User: Which surface of this Oceanospirillaceae tetratricopeptide repeat protein does the 68-residue minibinder cover?

Target: MRFFWMGLVLVTMVGCATHQNVPVVSGGQNEPVYQGNVINNGNGVYIKPQEERKALNAKSLDTQKSRHDTKLGVVKLLASAESYALKKKYGQAQSVLERAQRIDPKEPKVYYELAVIHLKKNQPRQAEQLCKKGLSLSHGNPILQKELWVVMAKALDAQGKSQKAQRALQRAYQIKV

Starting binder: MSKILRKIKEIIAEILEKKLEKLERILKAAEARKKRKGDDVDEEEEEEIEEKAEKILTQISFLIILLD

In silico complex, binder last:
């Protein structure tokens, strides 16, 4: 029940902020009274007017919302890598994926896409190592595990390691999706 | 082609089929929800659905690249 009330308050504030204000209007703040965007007058902790709050939130949220922005930033970088890879610009795809890796070193999809790119660059040993890393990070994601085992098999086959490649395929085959 | 390569392509095709089915279900569910409710749909939930669809599309593209 309290969470629904907070959701309602959020929606109305967004509506108000969209056009009247122009910031230029800056003087549109109401008295600081309610706890939706809470103002605490006894402690000096309070939510400032929309424009000041936006600037402060951008700075402090850069460190606190790094998780949320990490996911959004990584998703956009994966899409950019896709665009480069479809154009066969594998070096540029790799650069973008390495940036995604620095932002979120525990996202297994980054290692999957890097492994595919290294295969396209005829670097199967590096692709194999990236698959091993992706597998260690992909617990609870059987579809991605199956994909990583397929890439592993292709990397091993490219190295002439046919028996290991068949074992990787068996691991991929055993994962039902 | 080699036996290993043929099996790799068969598994990739199976994965692609499942991802396309999942994508279709997501898009159909989102369309049905928007048609029924219009603007009553939670904006955060709708954004989350779009992110999920984008992730699947990226994965489909990389599987196609892997086939080449």
């Amino acid at each position: 029940m309290r969470f629904f009330w907070m959701g309602l308050v959020l929606v109305t504030m967004v509506g108000c902020a969209t056009h009247q204000n122009v910031p230029v209007v800056s003087g549109g703040q109401n008295e600081p009274v309610y706890q939706g965007n809470v103002i605490n007058n006894g402690n000096g902790v309070y939510i400032k007017p929309q424009e000041e709050r936006k600037a402060l939130n951008a700075k402090s949220l850069d460190t606190q919302k790094s998780r949320h922005d990490t996911k959004l930033g990584v998703v956009k970088l994966l899409a950019s890598a896709e665009s480069y890879a479809l154009k066969k610009k594998y070096g540029q795809a790799q650069s973008v994926l390495e940036r995604a890796q620095r932002i979120d070193p525990k996202e297994p999809k980054v290692y999957y896409e890097l492994a595919v790119i290294h295969l396209k660059k005829n670097q199967p040993r590096q692709a194999e190592q990236l698959c091993k890393k992706g597998l260690s990070l992909s617990h609870g994601n059987p579809i991605l595990q199956k994909e990583l085992w397929v890439v592993m098999a292709k990397a091993l086959d490219a190295q002439g390691k046919s028996q290991k490649a068949q074992r990787a395929l068996q691991r991929a085959y055993q994962i039902k999706v | 082609m080699s036996k290993i390569l043929r099996k790799i392509k068969e598994i990739i095709a199976e994965i692609l089929e499942k991802k396309l089915e999942k994508l279709e279900r997501i898009l159909k569910a989102a369309e049905a929800r928007k048609k029924r409710k219009g603007d009553d749909v939670d904006e955060e939930e709708e954004e989350e659905i779009e992110e999920k669809a984008e992730k699947i599309l990226t994965q489909i593209s990389f599987l196609i690249i892997l086939l080449d």

Model: It covers a stretch of neighbouring helices. Binder helix 1 lies along target Lys146, Val150 and Leu169, while helix 2 crosses target Glu82, Ala85 and Val116. All structures and outcomes here are model predictions, and experiments might disagree. Each trial alters the current lead, initially this starting binder, and only improvements are carried forward.

User: Binder Glu54, in helix 2, grazes target Ala79. Would E54T count as affinity-maturing?

Model: No, predicted affinity stays flat. Threonine brushes target Val75 and Ala79, probably too lightly to matter.

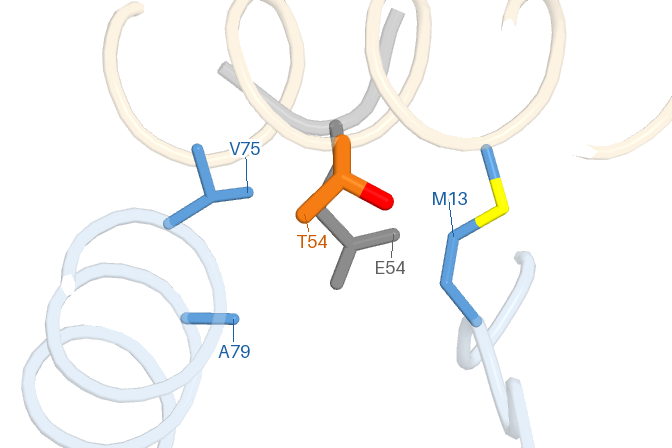
E54T near target Val75 and Ala79, with the old side chain gray, the new one orange and target residues blue. Dashes in these pictures mark polar contacts in a single prediction; the description keeps to bonds found in a majority of the models.

User: The binder's terminal Asp68 just reaches target Lys120. Does D68N improve recognition?

Model: No, modelled recognition is unaffected. The binder shifts, and asparagine is similarly peripheral, suggesting the negative charge contributes little.

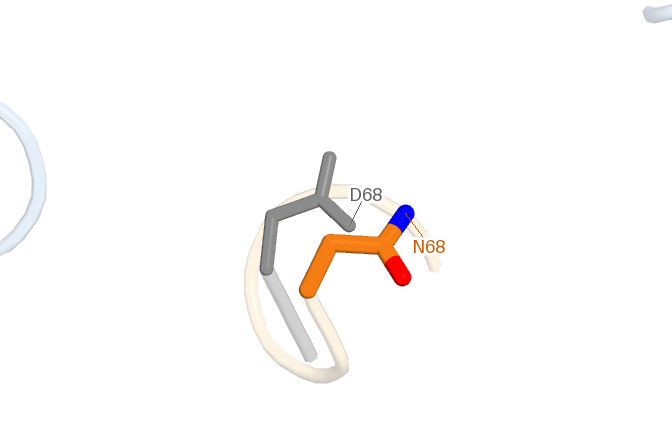
D68N, with the old binder overlaid on the new pose.

User: In helix 2, Leu57 skims target Glu82, while Leu66 rests against target Val116, Val151 and Lys154, with a backbone hydrogen bond to that lysine. What does L57K/L66D do to affinity?

Model: It reduces predicted affinity. The pose moves, and Lys57 finds no stable partner. Asp66 adds a salt bridge to target Lys154 but loses Val151. Placing a charge against valines is plausibly costly, though either mutation could be responsible.

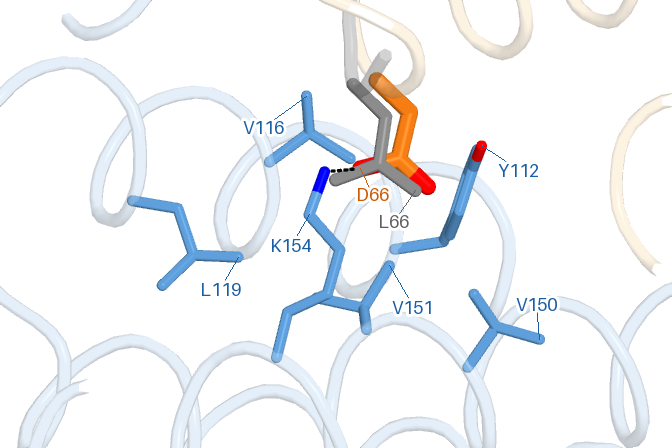
L66D among target Val116, Val151 and Lys154.

User: Ile8, in helix 1, sits against target Ala153, Lys154 and Leu169. Does I8V enhance affinity over the current lead?

Model: No, computed affinity is comparable. The shorter valine only grazes those residues and Val150. As the binder resettles, its Ile65 backbone hydrogen-bonds to target Lys120, perhaps compensating.

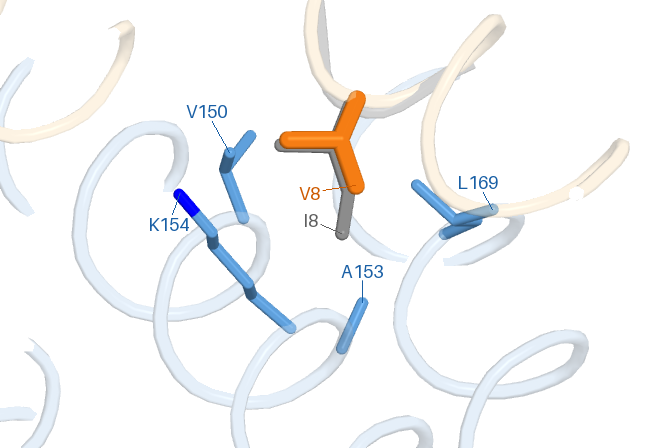
I8V by target Val150, Ala153, Lys154 and Leu169, with the old binder superimposed.

User: Further along helix 1, Lys18 leans on the target's last residue, Val177. Would K18V mature affinity?

Model: Yes, predicted affinity matures, and this becomes the current lead. Valine meets the same residue in a shifted pose. A nonpolar side chain may suit that neighbour better, but the contacts alone don't explain the gain.

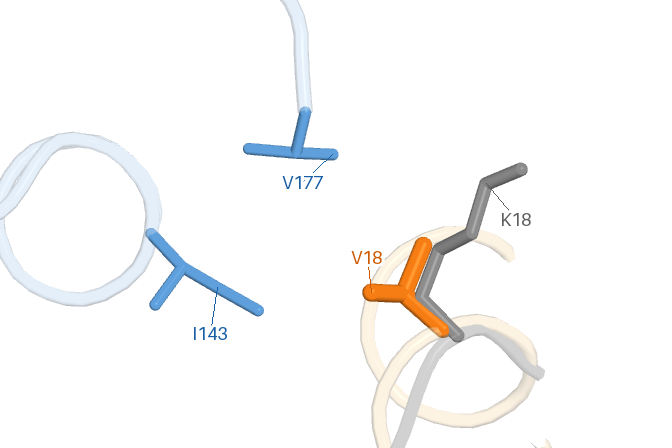
K18V near target Ile143 and Val177, with the old binder superimposed.

User: Lys7, in helix 1, lies against target Leu169, and helix 2's Glu44 has no lasting contact. Does K7Q/E44R improve recognition?

Model: No, recognition is predicted to be unchanged. With the binder repositioned, Gln7 keeps target Leu169 and hydrogen-bonds to Gln166, while Arg44 brushes target His68. Such polar contacts may do little more than replace water.

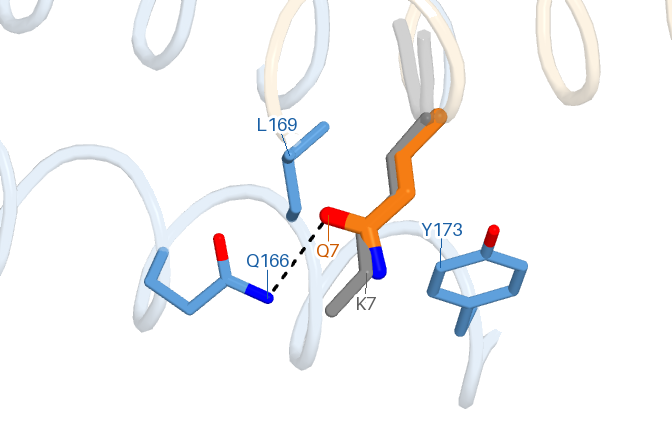
K7Q beside target Gln166, Leu169 and Tyr173.

User: The binder's loop residue Asp42 has no steady partner, and Lys55 in helix 2 contacts target Val75. What does D42N/K55P do to affinity?

Model: It leaves modelled affinity alone. Asn42 stays unengaged, and Pro55 only skims target Val75, so that contact seems dispensable. Proline could still strain a real helix.

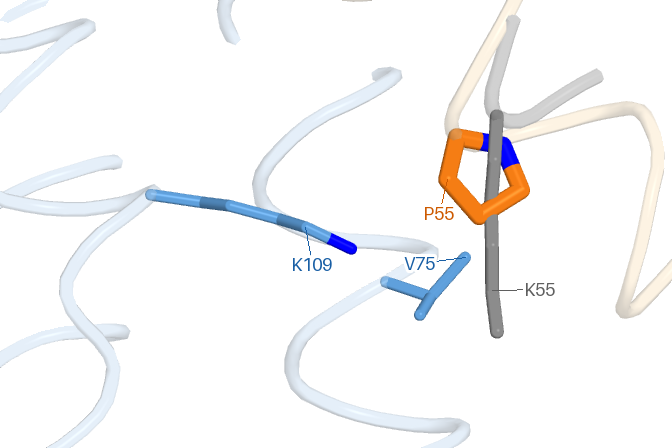
K55P near target Val75 and Lys109.

User: Ile4, early in helix 1, nestles among target Asp157, Ser162, Ala165, Gln166 and Leu169. Does I4T bind more tightly than the current lead?

Model: No, expected affinity is similar. Threonine retains target Asp157 and hydrogen-bonds to Gln166, which may offset the lost packing in this partly polar patch.

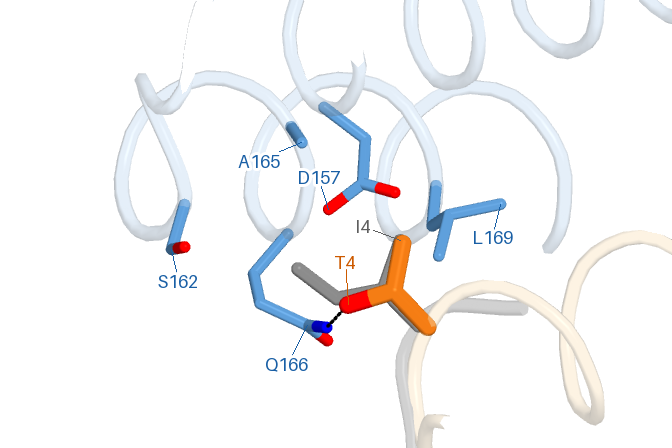
I4T among target Asp157, Ser162, Ala165, Gln166 and Leu169.

User: Returning to binder Lys7, against target Leu169, would K7Q alone be affinity-maturing?

Model: No, computed affinity stays level. Glutamine hydrogen-bonds to target Gln166 and touches Leu169 and Tyr173, apparently an even trade for lysine.

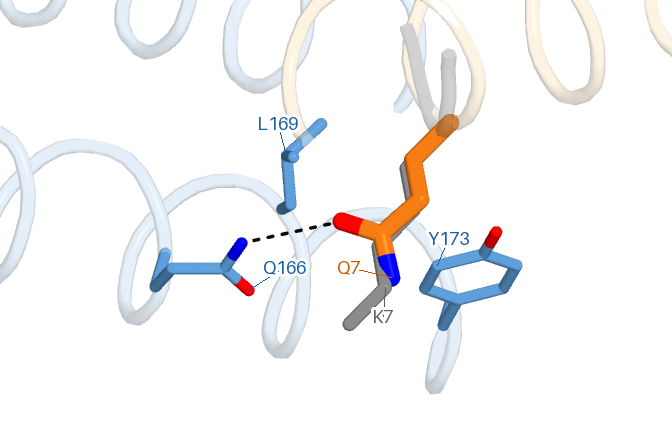
K7Q with target Gln166, Leu169 and Tyr173.

User: In helix 2, Glu50 makes no sustained contact, and Leu57 grazes target Glu82. Does E50Q/L57S improve recognition?

Model: No, predicted recognition holds steady despite a change of pose. Gln50 stays free, and Ser57 still grazes target Glu82. Leucine seems unnecessary here, which casts more suspicion on L66D in the earlier pair.

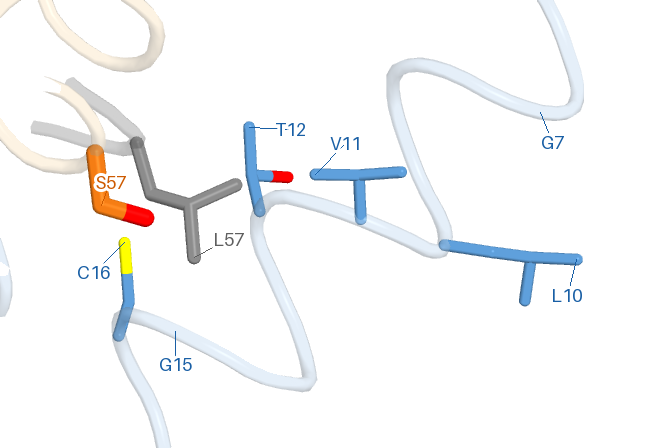
L57S near target Leu10, Val11 and Thr12.

User: In helix 1, Ile15 presses against target Ile143, Lys146 and Glu147, while Leu23 has no regular partner. What does I15V/L23A do to affinity?

Model: It lowers predicted affinity. Val15 loses target Ile143 and Ala23 remains unengaged, though binder Gln59 now reaches target Lys109. Valine may underfill the site, or alanine may loosen the binder's own fold; this pair can't distinguish them.

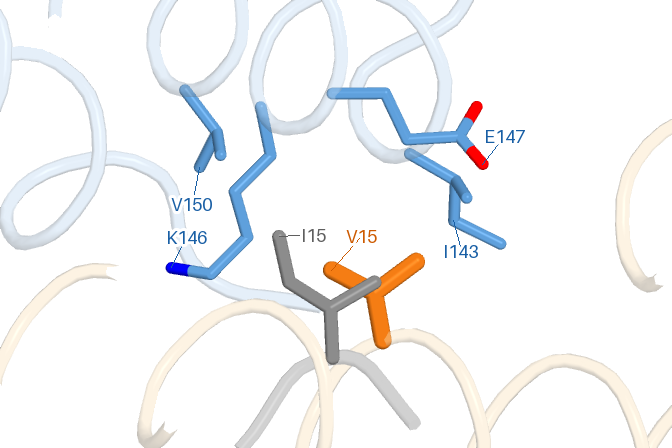
I15V by target Ile143, Lys146, Glu147 and Val150.

User: Gly38, in the binder's loop, lacks a stable contact, and Leu67 in helix 2 brushes target Lys154. Does G38Y/L67E enhance affinity over the current lead?

Model: No, the two are comparable in the prediction. The pose shifts, but Tyr38 finds no partner and Glu67 only brushes target Lys154, presumably too loosely for their opposite charges to help.

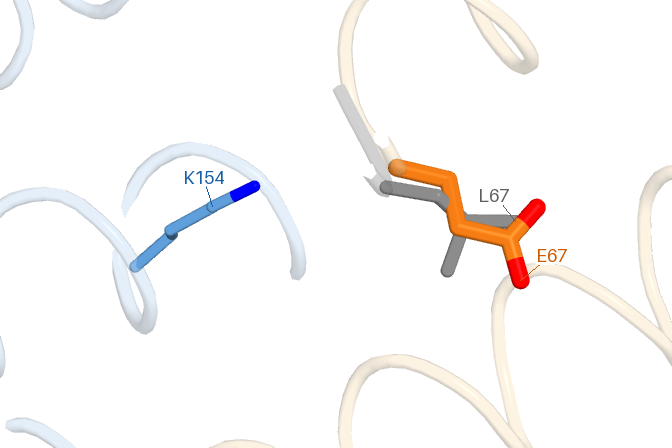
L67E beside target Lys154.

User: Glu46, in helix 2, has no persistent target contact. Would E46V mature affinity?

Model: No, modelled affinity stays flat, and valine has none either. The shifted pose adds a salt bridge from binder Glu17 to target Arg2 and sets binder Leu27 against target Val9, without evident benefit.

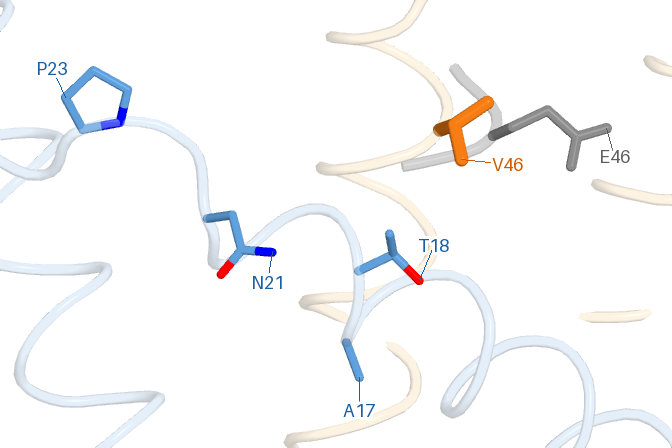
E46V near target Ala17, Thr18, Asn21 and Pro23.

User: Binder Ile15 meets target Ile143, Lys146 and Glu147, and binder Asp68 just reaches target Lys120. Does I15L/D68S improve recognition?

Model: Yes, predicted recognition improves, making this the current lead. In an adjusted pose, Ser68 hydrogen-bonds to target Lys120 through both backbone and side chain. Leu15 keeps target Lys146 and Glu147 but loses Ile143, as valine did, so that contact appears inessential. The new bonds or leucine's shape could explain the gain, since neither mutation is tested alone.

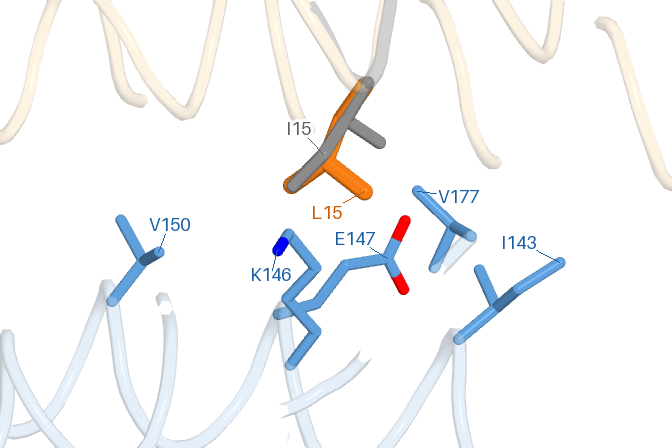
I15L near target Ile143, Lys146 and Glu147, with the old binder superimposed.

User: Binder Ile4 still occupies the patch from target Asp157 to Leu169, and binder Glu44 has no steady partner. What does I4T/E44R do to affinity?

Model: Expected affinity hardly moves. Thr4 contacts only target Asp157, and Arg44 stays free. With no compensating hydrogen bond this time, isoleucine's wider packing looks expendable.

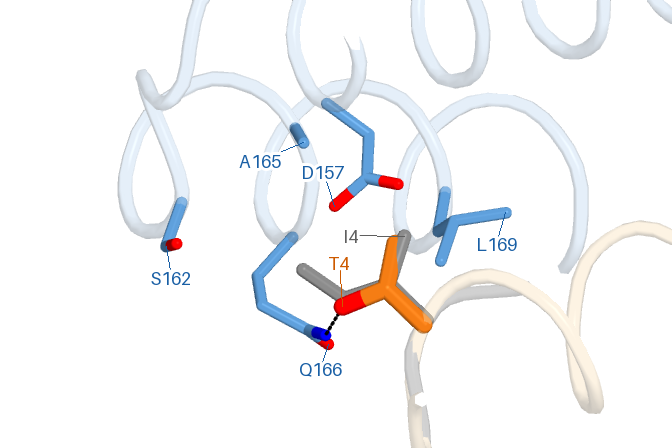
I4T beside target Asp157, Gln166 and Leu169.

User: In helix 2, Glu50 is unengaged, while Ile65 rests on target Ala85, Leu86 and Lys120. Does E50M/I65V enhance affinity over the current lead?

Model: No, computed affinity is diminished. The binder shifts, Met50 skims target Cys16 and His19, and Val65 keeps all three partners. The smaller valine may fit less snugly, but the contacts don't account for the loss, and methionine could contribute.

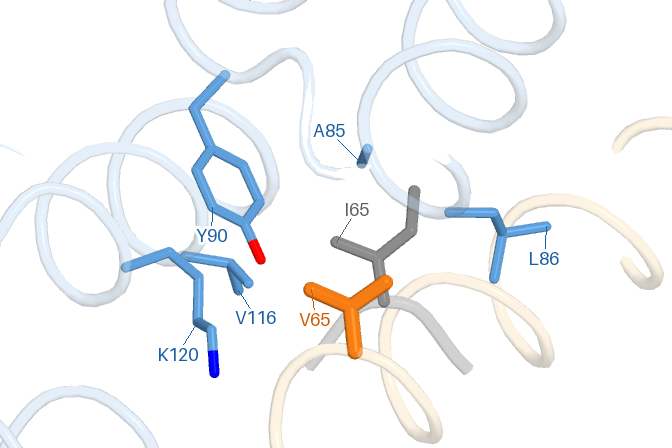
I65V among target Ala85, Leu86 and Lys120.

User: Which design is best overall?

Model: The one carrying I15L/K18V/D68S. It is predicted to bind far better than the start, with a confidently modelled interface.

Final binder: MSKILRKIKEIIAELLEVKLEKLERILKAAEARKKRKGDDVDEEEEEEIEEKAEKILTQISFLIILLS

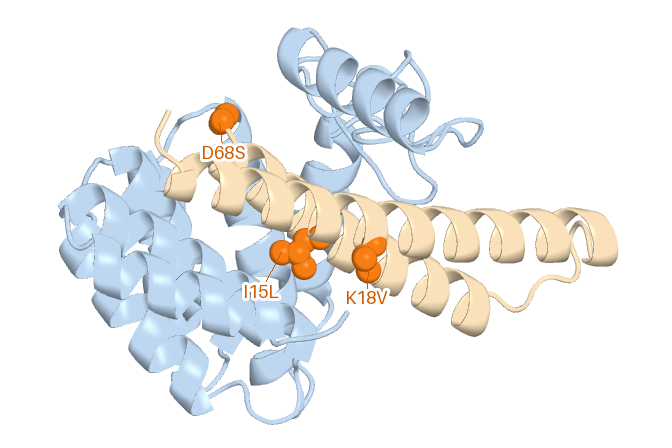
The final complex, with the target pale blue, the binder pale orange and the changed side chains as orange spheres.

User: What does this target want from a binder?

Model: The predictions favor a nonpolar centre with polar partners around it. In helix 2, binder Phe62 lies among target Ala85, Tyr112, Val116 and Ile117, flanked by binder Ile65 and Leu66. Binder Thr58 and Ser61 hydrogen-bond to target Glu82. In helix 1, binder Ile11 and Ile12 cover target Val150, while binder Glu14 and Lys19 form salt bridges with target Lys146 and Glu147, respectively. Apart from 65 and 66, these positions go unmutated, so their roles are inferred from structure.

Valine is favored over lysine at binder position 18, although its contact with target Val177 does not persist in the final model. Leucine at 15 and a hydrogen-bonding serine at 68 are favored together. Positions 4 and 7 accept threonine and glutamine, position 8 accepts valine, and changes at the fringe mostly achieve little.

The predictions argue against a charge at binder position 66 and against shrinking 15 or 65 to valine, though each warning comes from a paired mutation.